A nanobody against a DUF732 domain-containing protein from Auritidibacter

A tyrosine on one of the target's helices is the landmark of this site. It lies beside a patch of aliphatic and aromatic side chains, with acidic residues and glutamines around the edge. The target is a DUF732 domain-containing protein from Auritidibacter, and the binder is a nanobody of 126 residues. All structures and binding outcomes here came from calculation, not experiment.

Target sequence: MRLRHLSLITLATGLALTGCSSGGDDALEDSCEQLQGLPEPADEGFIEQAEEIKNNASDEQLRHGIDQVISMAEILEDHRTGDTSDTDAYAEVVELADDDEFVDGMTYLQDHCEVQF

Starting nanobody: QVQLVESGGGLVQAGDSLRLSCAASGRTGFTFLTGWFRQALGKEREFVAVIIRIDGITYYTDSVKGRFTISRDNAKNTVYLQMNSLKPEDTAVYYCARSPRLDLSELPEEGLYDYWGQGTQVTVSS

Predicted structure:
């Protein structure tokens, strides 16, 4: 288990205090750096960390994108804990990924945070 | 449109190592699979390896197991193929491919993959 996110989260809080840099979107950039530090959606602890980032984010489209990743991670958590089979979990994720809300959310994260889950 | 760009190919001697990179740029929808295929002169393109994005599970064709490793870096949206103990029969153009579909029975099938790079040449001399 890699726990590098603590350093980034702490530094992001300190860096946010510097204020006016390039374009005034420092809070969004801080949230994006935190997202880039998340483990894989299938890893234990992903959901808790993603929820913390979401709850501290003010950008509505970012929160929506994080919600979509959390939905995917919940399917994978059910599989990891033995509640669903591999085939069932993948089928559920494929069905989620066909949903426009999910595609829009993932596209936003890629376009604005340069992260792909 | 997504663009896949392979790099890291070259001419090496048998027993050497190379690391190929596949960088994605541009806007894509969600993709489940990133894989490597290769095509030797006069042969059909064949599956080499694939990584499933959501859980990191990997699959390899038998001839490369234990020698090649596929991995990815989410922050750079890049997938790597580490090729160790290279043999002359590994000589080929290597292609990166991505798929928005996830079908475990079709992982080696070219038709599963929608997005392809232009390829990078790997030549292994004896």
């Amino acid at each position: 288990m890699r726990l590098r996110h603590l350093s980034l989260i702490t530094l992001a809080t300190g860096l946010a205090l510097t204020g006016c840099s390039s374009g005034g979107d420092d809070a969004l950039e801080d949230s994006c750096e935190q997202l880039q530090g998340l483990p894989e959606p299938a890893d234990e602890g992903f959901i808790e960390q993603a929820e913390e980032i979401k709850n501290n984010a003010s950008d509505e489209q970012l929160r929506h994108g994080i919600d979509q990743v959390i939905s995917m991670a919940e399917i994978l958590e059910d599989h990891r804990t033995g509640d669903t089979s591999d085939t069932d979990a993948y089928a559920e994720v494929v069905e989620l990924a066909d949903d426009d809300e999910f595609v829009d959310g993932m596209t936003y994260l890629q376009d604005h945070c340069e992260v792909q889950f | 449109q997504v663009q896949l760009v392979e790099s890291g190919g070259g001419l090496v001697q048998a027993g050497d190592s190379l690391r190929l990179s596949c960088a994605a740029s541009g806007r894509t929808g969600f993709t489940f699979l990133t894989g490597w295929f290769r095509q030797a002169l006069g042969k059909e393109r064949e599956f080499v390896a694939v990584i499933i994005r959501i859980d990191g599970i990997t699959y390899y064709t038998d001839s490369v197991k234990g020698r090649f490793t596929i991995s990815r870096d989410n922050a750079k949206n890049t997938v790597y193929l580490q090729m160790n103990s290279l043999k002359p029969e590994d000589t080929a153009v290597y292609y990166c491919a991505r798929s928005p579909r996830l079908d475990l029975s079709e992982l080696p099938e070219e038709g599963l993959y929608d997005y392809w790079g232009q390829g990078t040449q790997v030549t292994v001399s004896s």

Numbering runs sequentially along each chain and follows no antibody scheme. In the starting model, the landmark Tyr90 was surrounded by the binder's Ile52, Ile54 and Asp55 from CDR2 and Leu102 and Leu104 from CDR3. CDR1 laid Phe30 and Phe32 on the hydrophobic patch, while framework residues reached the target's Glu40 and Gln116. In what follows, edited residues are always the binder's, and the residues they contact are the target's.

1. The first mutant was Phe30→Tyr/Phe32→Leu, both in CDR1. Phe30 had rested against Met72, Ala97, Phe102 and Phe117, and Phe32 against Val93, Val94 and Ala97. The mutant was a better predicted binder and became the best design so far. Tyr30 kept Ala97, Phe102 and Phe117, exchanged Met72 for Met106, and formed a hydrogen bond to the backbone of Phe117. Leu32 touched only Val94. Elsewhere, the binder's Gly26 lost its hydrogen bond to Gln110, and its Arg72 lost a salt bridge with Glu40. Tyrosine plausibly suited this spot by adding a polar anchor to an aromatic ring, although the two edits were never separated.

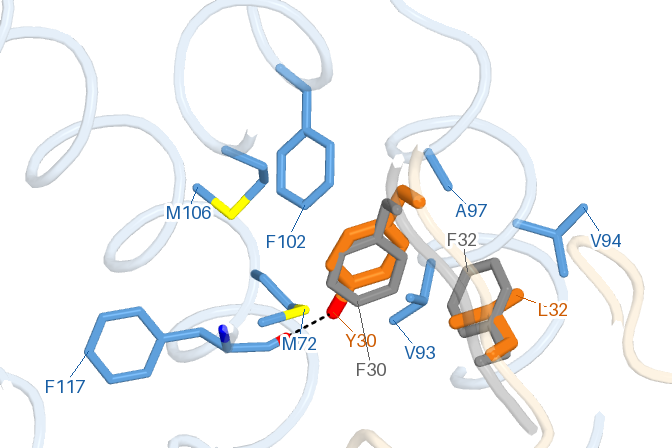
Phe30→Tyr and Phe32→Leu among the target's Met72, Val94, Ala97, Phe102, Met106 and Phe117, with old side chains gray, new ones orange and target residues blue. Here and below, any dashes link polar atoms that lie close in one sampled model; the text follows the consensus of the predictions, so the two can differ.

2. Arg53→Phe/Leu102→Val came next. Arg53, in CDR2, had lain along Gln116 and Phe117 and hydrogen-bonded to the Phe117 backbone, while Leu102, in CDR3, had leaned on Tyr90. This mutant was predicted to bind worse and was dropped. Phe53 only grazed Phe117, and the binder's Arg72 lost a hydrogen bond to the Gln116 backbone. Val102 still reached Tyr90. The cost could have come from the looser hold on the end of the target chain or from the shorter side chain against the tyrosine.

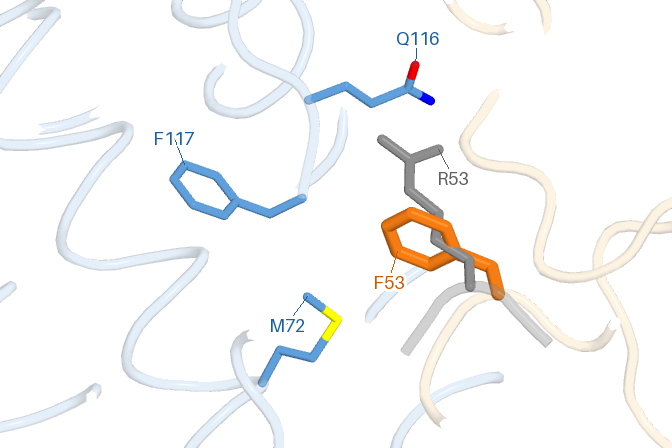
Arg53→Phe beside the target's Met72, Gln116 and Phe117.

3. Arg27→Tyr/Arg53→Leu replaced two arginines. Arg27, in CDR1, had touched Thr107 and made a salt bridge with Asp111, and Arg53 had held Gln116 and Phe117. The result was a far poorer predicted binder, which could not be placed reliably on the target. Both positive charges had gone from the face presented to an acidic protein, but without a dependable structure the loss could not be traced to charge, to shape or to either edit.

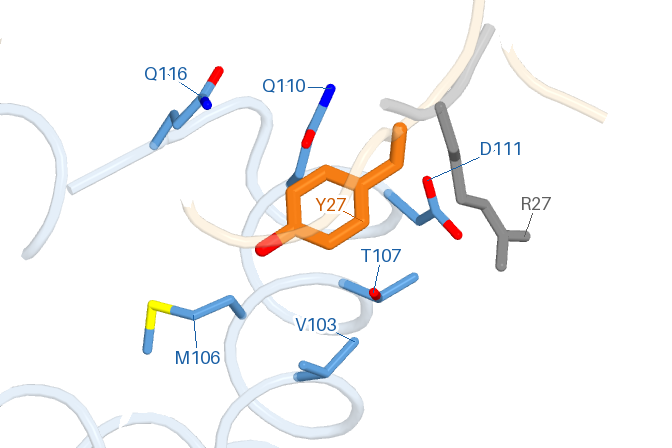
Arg27→Tyr near the target's Thr107, Gln110 and Asp111.

4. In Tyr30→Leu/Ile54→Leu, both edits fell on the hydrophobic patch. Tyr30 had contacted Ala97, Phe102, Met106 and Phe117, and Ile54, in CDR2, had sat among Met72, Leu76, Tyr90 and Val93. The mutant was predicted to bind much worse, and its placement was uncertain. Leucine at 30 has neither the ring nor the hydroxyl of tyrosine. At 54 it matches isoleucine in volume but branches one carbon farther out, which may have fitted a snug recess badly. Either change could have been enough.

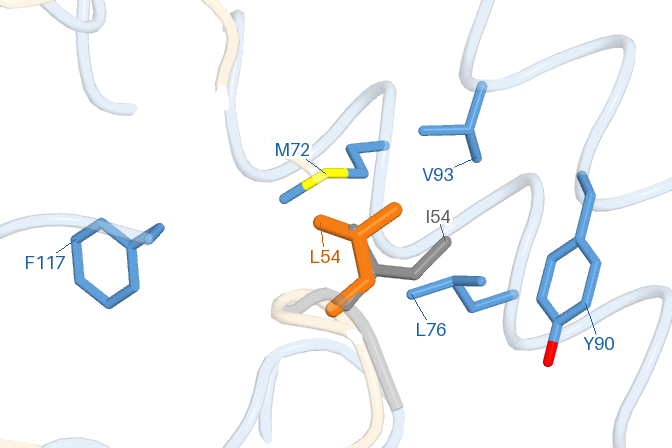
Ile54→Leu, laid onto the earlier design's pose, with the target's Met72, Leu76, Tyr90 and Val93.

5. Gly26→Tyr/Ile54→Tyr introduced two aromatic rings. Gly26, in CDR1, had no lasting contact with the target, whereas Ile54 occupied the recess formed by Met72, Leu76, Tyr90 and Val93. This too was a much poorer predicted binder, with no trustworthy model of the complex. A tyrosine was probably too bulky for that recess, though replacing the flexible glycine might also have disturbed CDR1.

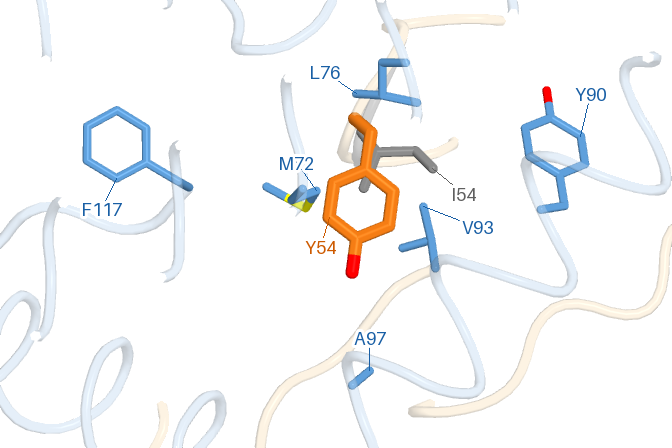
Ile54→Tyr, superposed on the earlier design's pose, among the target's Met72, Leu76, Tyr90 and Val93.

6. Ile52→Lys/Asp55→Glu altered the CDR2 residues around Tyr90. Ile52 had pressed against the tyrosine, and Asp55 had both touched it and hydrogen-bonded to it. The pair was predicted to bind far worse, and no binding mode emerged clearly. Lysine brought a charge to a nonpolar contact, and glutamate, though still acidic, holds its carboxylate one carbon farther out. Either might have spoiled a closely fitted setting for Tyr90.

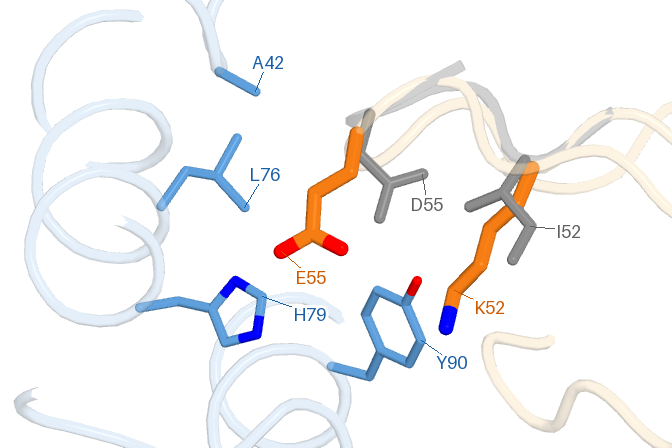
Ile52→Lys and Asp55→Glu, laid onto the earlier design's pose, near the target's Ala42, Leu76, His79 and Tyr90.

7. The next mutant was Arg53→Trp/Pro108→Glu. Arg53 had contacted Gln116 and Phe117, and Pro108, in CDR3, had made no steady contact. It was a poorer predicted binder and was set aside. Yet Trp53 reproduced the arginine's contacts, including the hydrogen bond to the Phe117 backbone, and Glu108 stayed clear of the target. The framework contacts shifted, with Arg72 and Asn74 engaging the target's Glu40 and Ala75 meeting its Gln36, while Arg72 and Lys76 let go of Gln116. These exchanges did not clearly explain the decline. Removing a proline may have loosened CDR3, or the added negative charge may have been unwelcome near an acidic target.

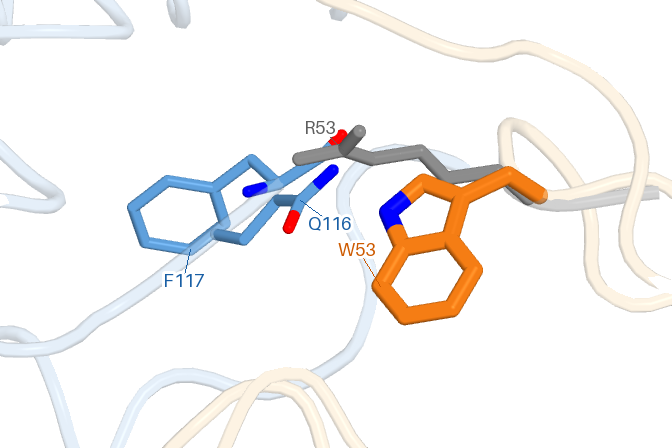
Arg53→Trp beside the target's Gln116 and Phe117.

8. Arg53→Tyr/Leu104→Phe put rings in both CDR2 and CDR3. Arg53 had reached Gln116 and Phe117, and Leu104 had rested on Tyr90. The mutant was predicted to bind much worse, and the model settled on no convincing arrangement. Other aromatic residues at 53 had still allowed a defined complex, so suspicion fell more on Phe104, which may have crowded Tyr90.

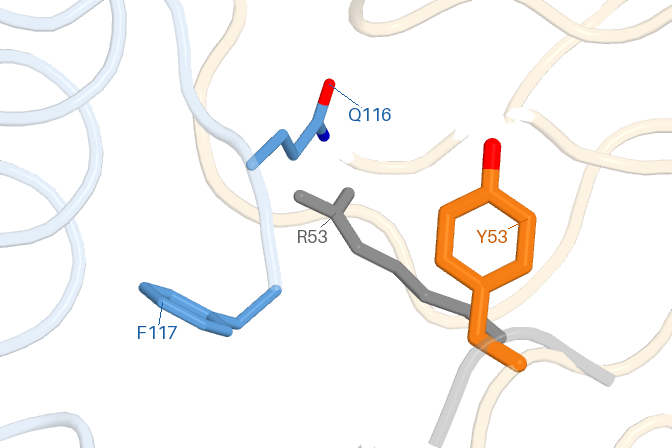
Arg53→Tyr with the target's Gln116 and Phe117.

9. Leu32→Val/Leu102→Trp shrank one hydrophobic side chain and enlarged another. Leu32 had touched Val94, and Leu102 had touched Tyr90. A far poorer predicted binder resulted, again without a credible position on the target. Valine may have been too short to reach Val94, or tryptophan too large for the space beside Tyr90.

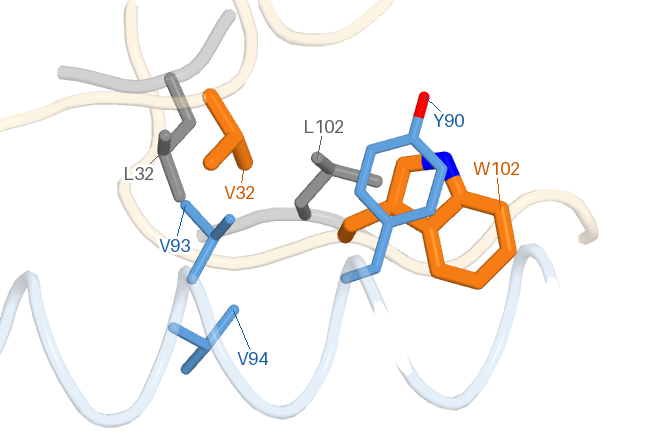
Leu32→Val and Leu102→Trp near the target's Tyr90, Val93 and Val94.

10. Gly26→Gln/Ile54→Thr introduced two polar side chains. Gly26 had been free of steady contacts, and Ile54 had met Met72, Leu76, Tyr90 and Val93. This mutant was predicted to bind worse and was not kept. Gln26 found no partner, and Thr54 retained only Leu76. Threonine shares isoleucine's branching at the beta carbon, which may be why the complex held together, but its hydroxyl probably suited the nonpolar recess poorly.

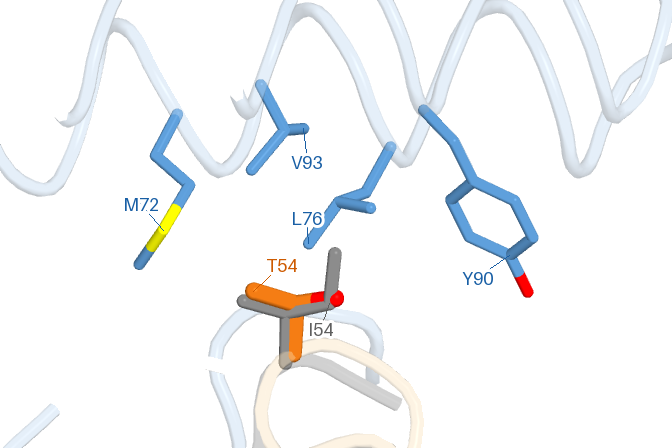
Ile54→Thr among the target's Met72, Leu76, Tyr90 and Val93.

11. Tyr30→His/Asp55→Tyr changed two hydrogen-bonding residues. Tyr30 had bonded to the Phe117 backbone from its seat among Ala97, Phe102 and Met106, and Asp55 had bonded to Tyr90. It was a much poorer predicted binder, whose orientation remained unresolved. Histidine is shorter and more polar than tyrosine and may have filled the hydrophobic seat badly. At 55, a large ring replaced the small carboxylate that had partnered Tyr90. The two effects could not be told apart.

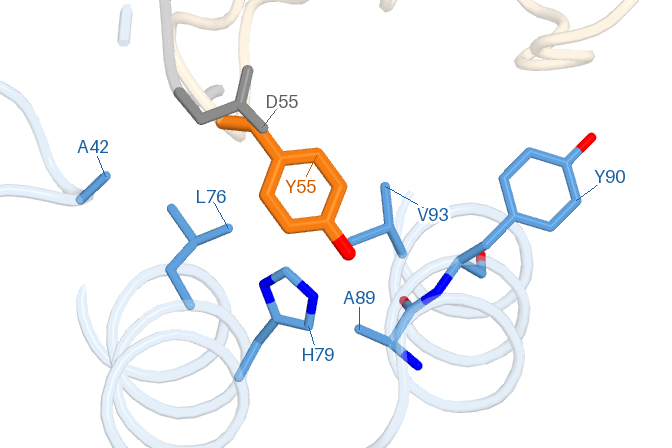
Asp55→Tyr, placed on the earlier design's pose, near the target's Leu76, His79, Ala89, Tyr90 and Val93.

12. Ile54→Leu/Leu104→Phe combined two edits seen earlier with other partners. Ile54 had filled the recess by Met72, Leu76 and Val93, and both old residues had touched Tyr90. The combination was predicted to bind far worse and gave no reliable complex. Every mutant carrying either edit had now fared this way, consistent with strict shape requirements around Tyr90, though neither edit was tested alone.

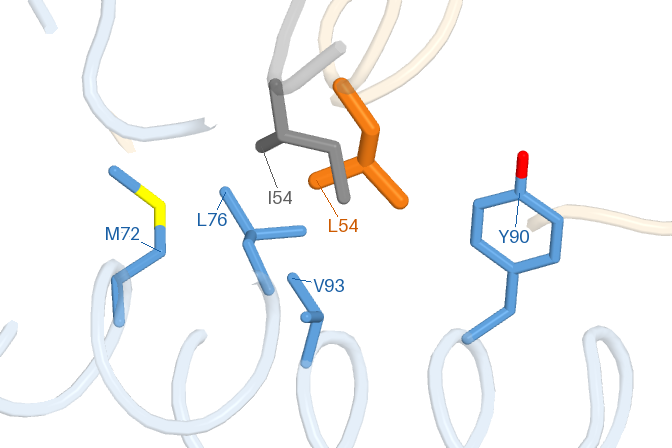
Ile54→Leu, overlaid on the earlier design's pose, beside the target's Met72, Leu76, Tyr90 and Val93.

13. Arg53→Trp/Ile54→Val changed neighbors in CDR2. Arg53 had held Gln116 and Phe117, and Ile54 had contacted Met72, Leu76, Tyr90 and Val93. The mutant was predicted to bind better and became the best design so far. Val54 kept Met72, Leu76 and Val93 but no longer met Tyr90. Trp53 merely brushed Gln116 and Phe117, so the hydrogen bond from position 53 was evidently dispensable. The binder's Leu32 gained Ala97, and its Arg72 traded the Gln116 backbone for a salt bridge with Glu40. Valine is nonpolar and beta-branched like isoleucine, and its smaller size may have let the binder settle more comfortably. Because Trp53 had also appeared in a poorer mutant, valine was the likelier contributor, but it was not isolated.

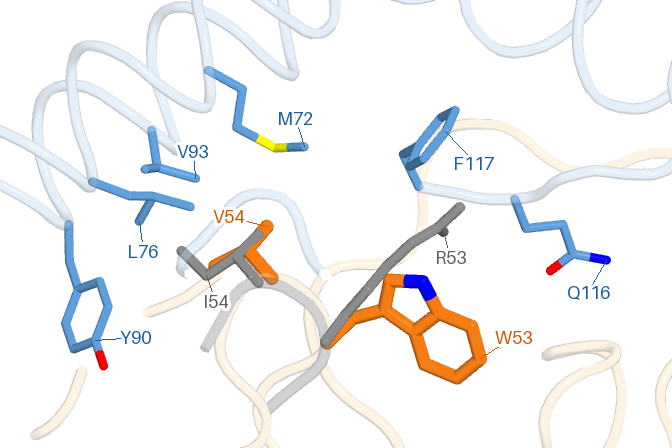
Arg53→Trp and Ile54→Val with the target's Met72, Leu76, Tyr90, Val93, Gln116 and Phe117.

14. Ile57→Thr/Pro100→Thr was made on this new background. Ile57, in CDR2, had only skimmed Tyr90, and Pro100, in CDR3, had no regular contact. This was a better predicted binder, and both edits were carried forward. Thr57 remained at the margin of Tyr90 and Thr100 stayed off the target, while the framework's Lys76 gained a backbone hydrogen bond to Gln116. Contacts at the edited positions did not account for the gain, which may have come indirectly from loop shape.

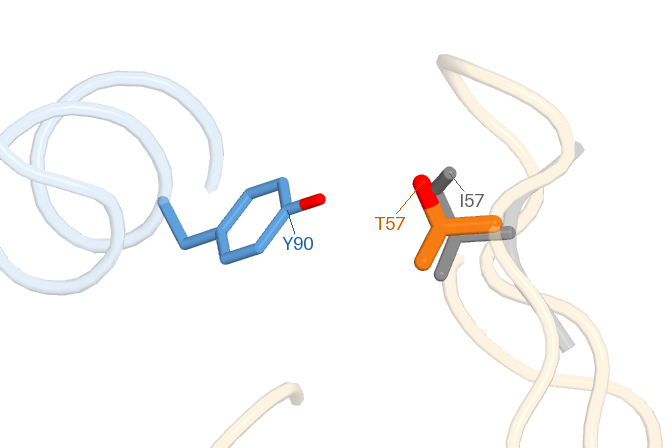
Ile57→Thr near the target's Tyr90.

15. Arg27→Met/Glu109→Arg removed an arginine from CDR1 and added one to CDR3. Arg27 had touched Thr107 and paired with Asp111, while Glu109 had no steady partner. The mutant was predicted to bind about as well as the best design so far, which was retained. Neither new residue engaged the target, and the binder's Ala75 lost a backbone hydrogen bond to Gln116. The salt bridge with Asp111 therefore seemed to contribute little, unless the charge reversal at 109 made up for its loss.

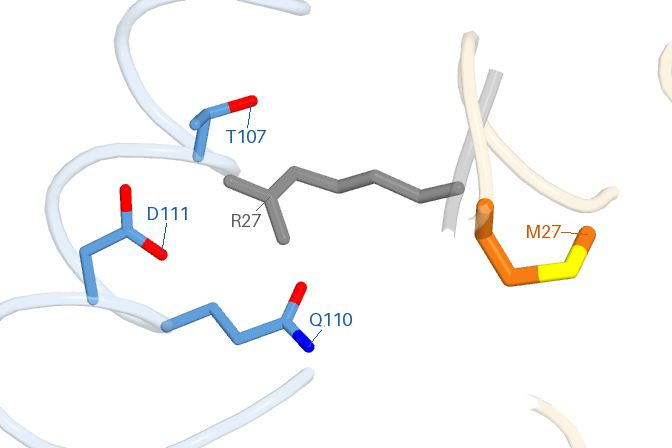
Arg27→Met near the target's Thr107, Gln110 and Asp111.

The best design overall was mutant 14, carrying Phe30→Tyr/Phe32→Leu/Arg53→Trp/Ile54→Val/Ile57→Thr/Pro100→Thr. It was a far better predicted binder than the starting nanobody, and its interface was modelled with confidence.

Final nanobody: QVQLVESGGGLVQAGDSLRLSCAASGRTGYTLLTGWFRQALGKEREFVAVIIWVDGTTYYTDSVKGRFTISRDNAKNTVYLQMNSLKPEDTAVYYCARSTRLDLSELPEEGLYDYWGQGTQVTVSS

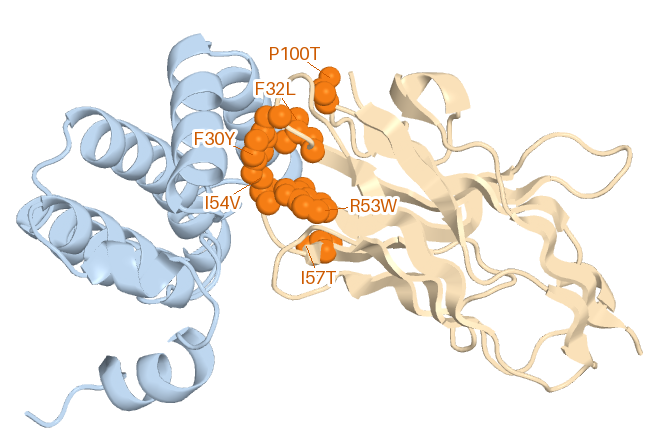
The whole final complex, with the target pale blue, the binder pale orange and the side chains that differ from the start shown as orange spheres.

On this target, the predictions favored a binder that covered the hydrophobic patch and fitted closely around Tyr90. Position 30 did best with tyrosine, whose ring finally lay among Met72, Ala97, Phe102, Met106 and Phe117 while the residue hydrogen-bonded to the Phe117 backbone. Leucine at 32 covered Val94 and Ala97. Position 54 called for a small, nonpolar, beta-branched side chain against Met72, Leu76 and Val93, with valine in the best design. Tyr90 was best served by aliphatic residues at 52, 102 and 104 and a short hydrogen-bonding aspartate at 55. At the rim, the framework's Arg72 and Lys76 paired with Glu40, and Ala75, Lys76 and Asn77 hydrogen-bonded to Gln116, while the contacts from 27 and 53 appeared less essential.

The predictions disfavored mutants with bulky rings at 54, 55, 102 or 104, lysine at 52 together with glutamate at 55, leucine or threonine at 54, and leucine or histidine at 30. Since every edit came paired with another, these are inferred preferences, best supported where several mutants pointed the same way, as at position 54.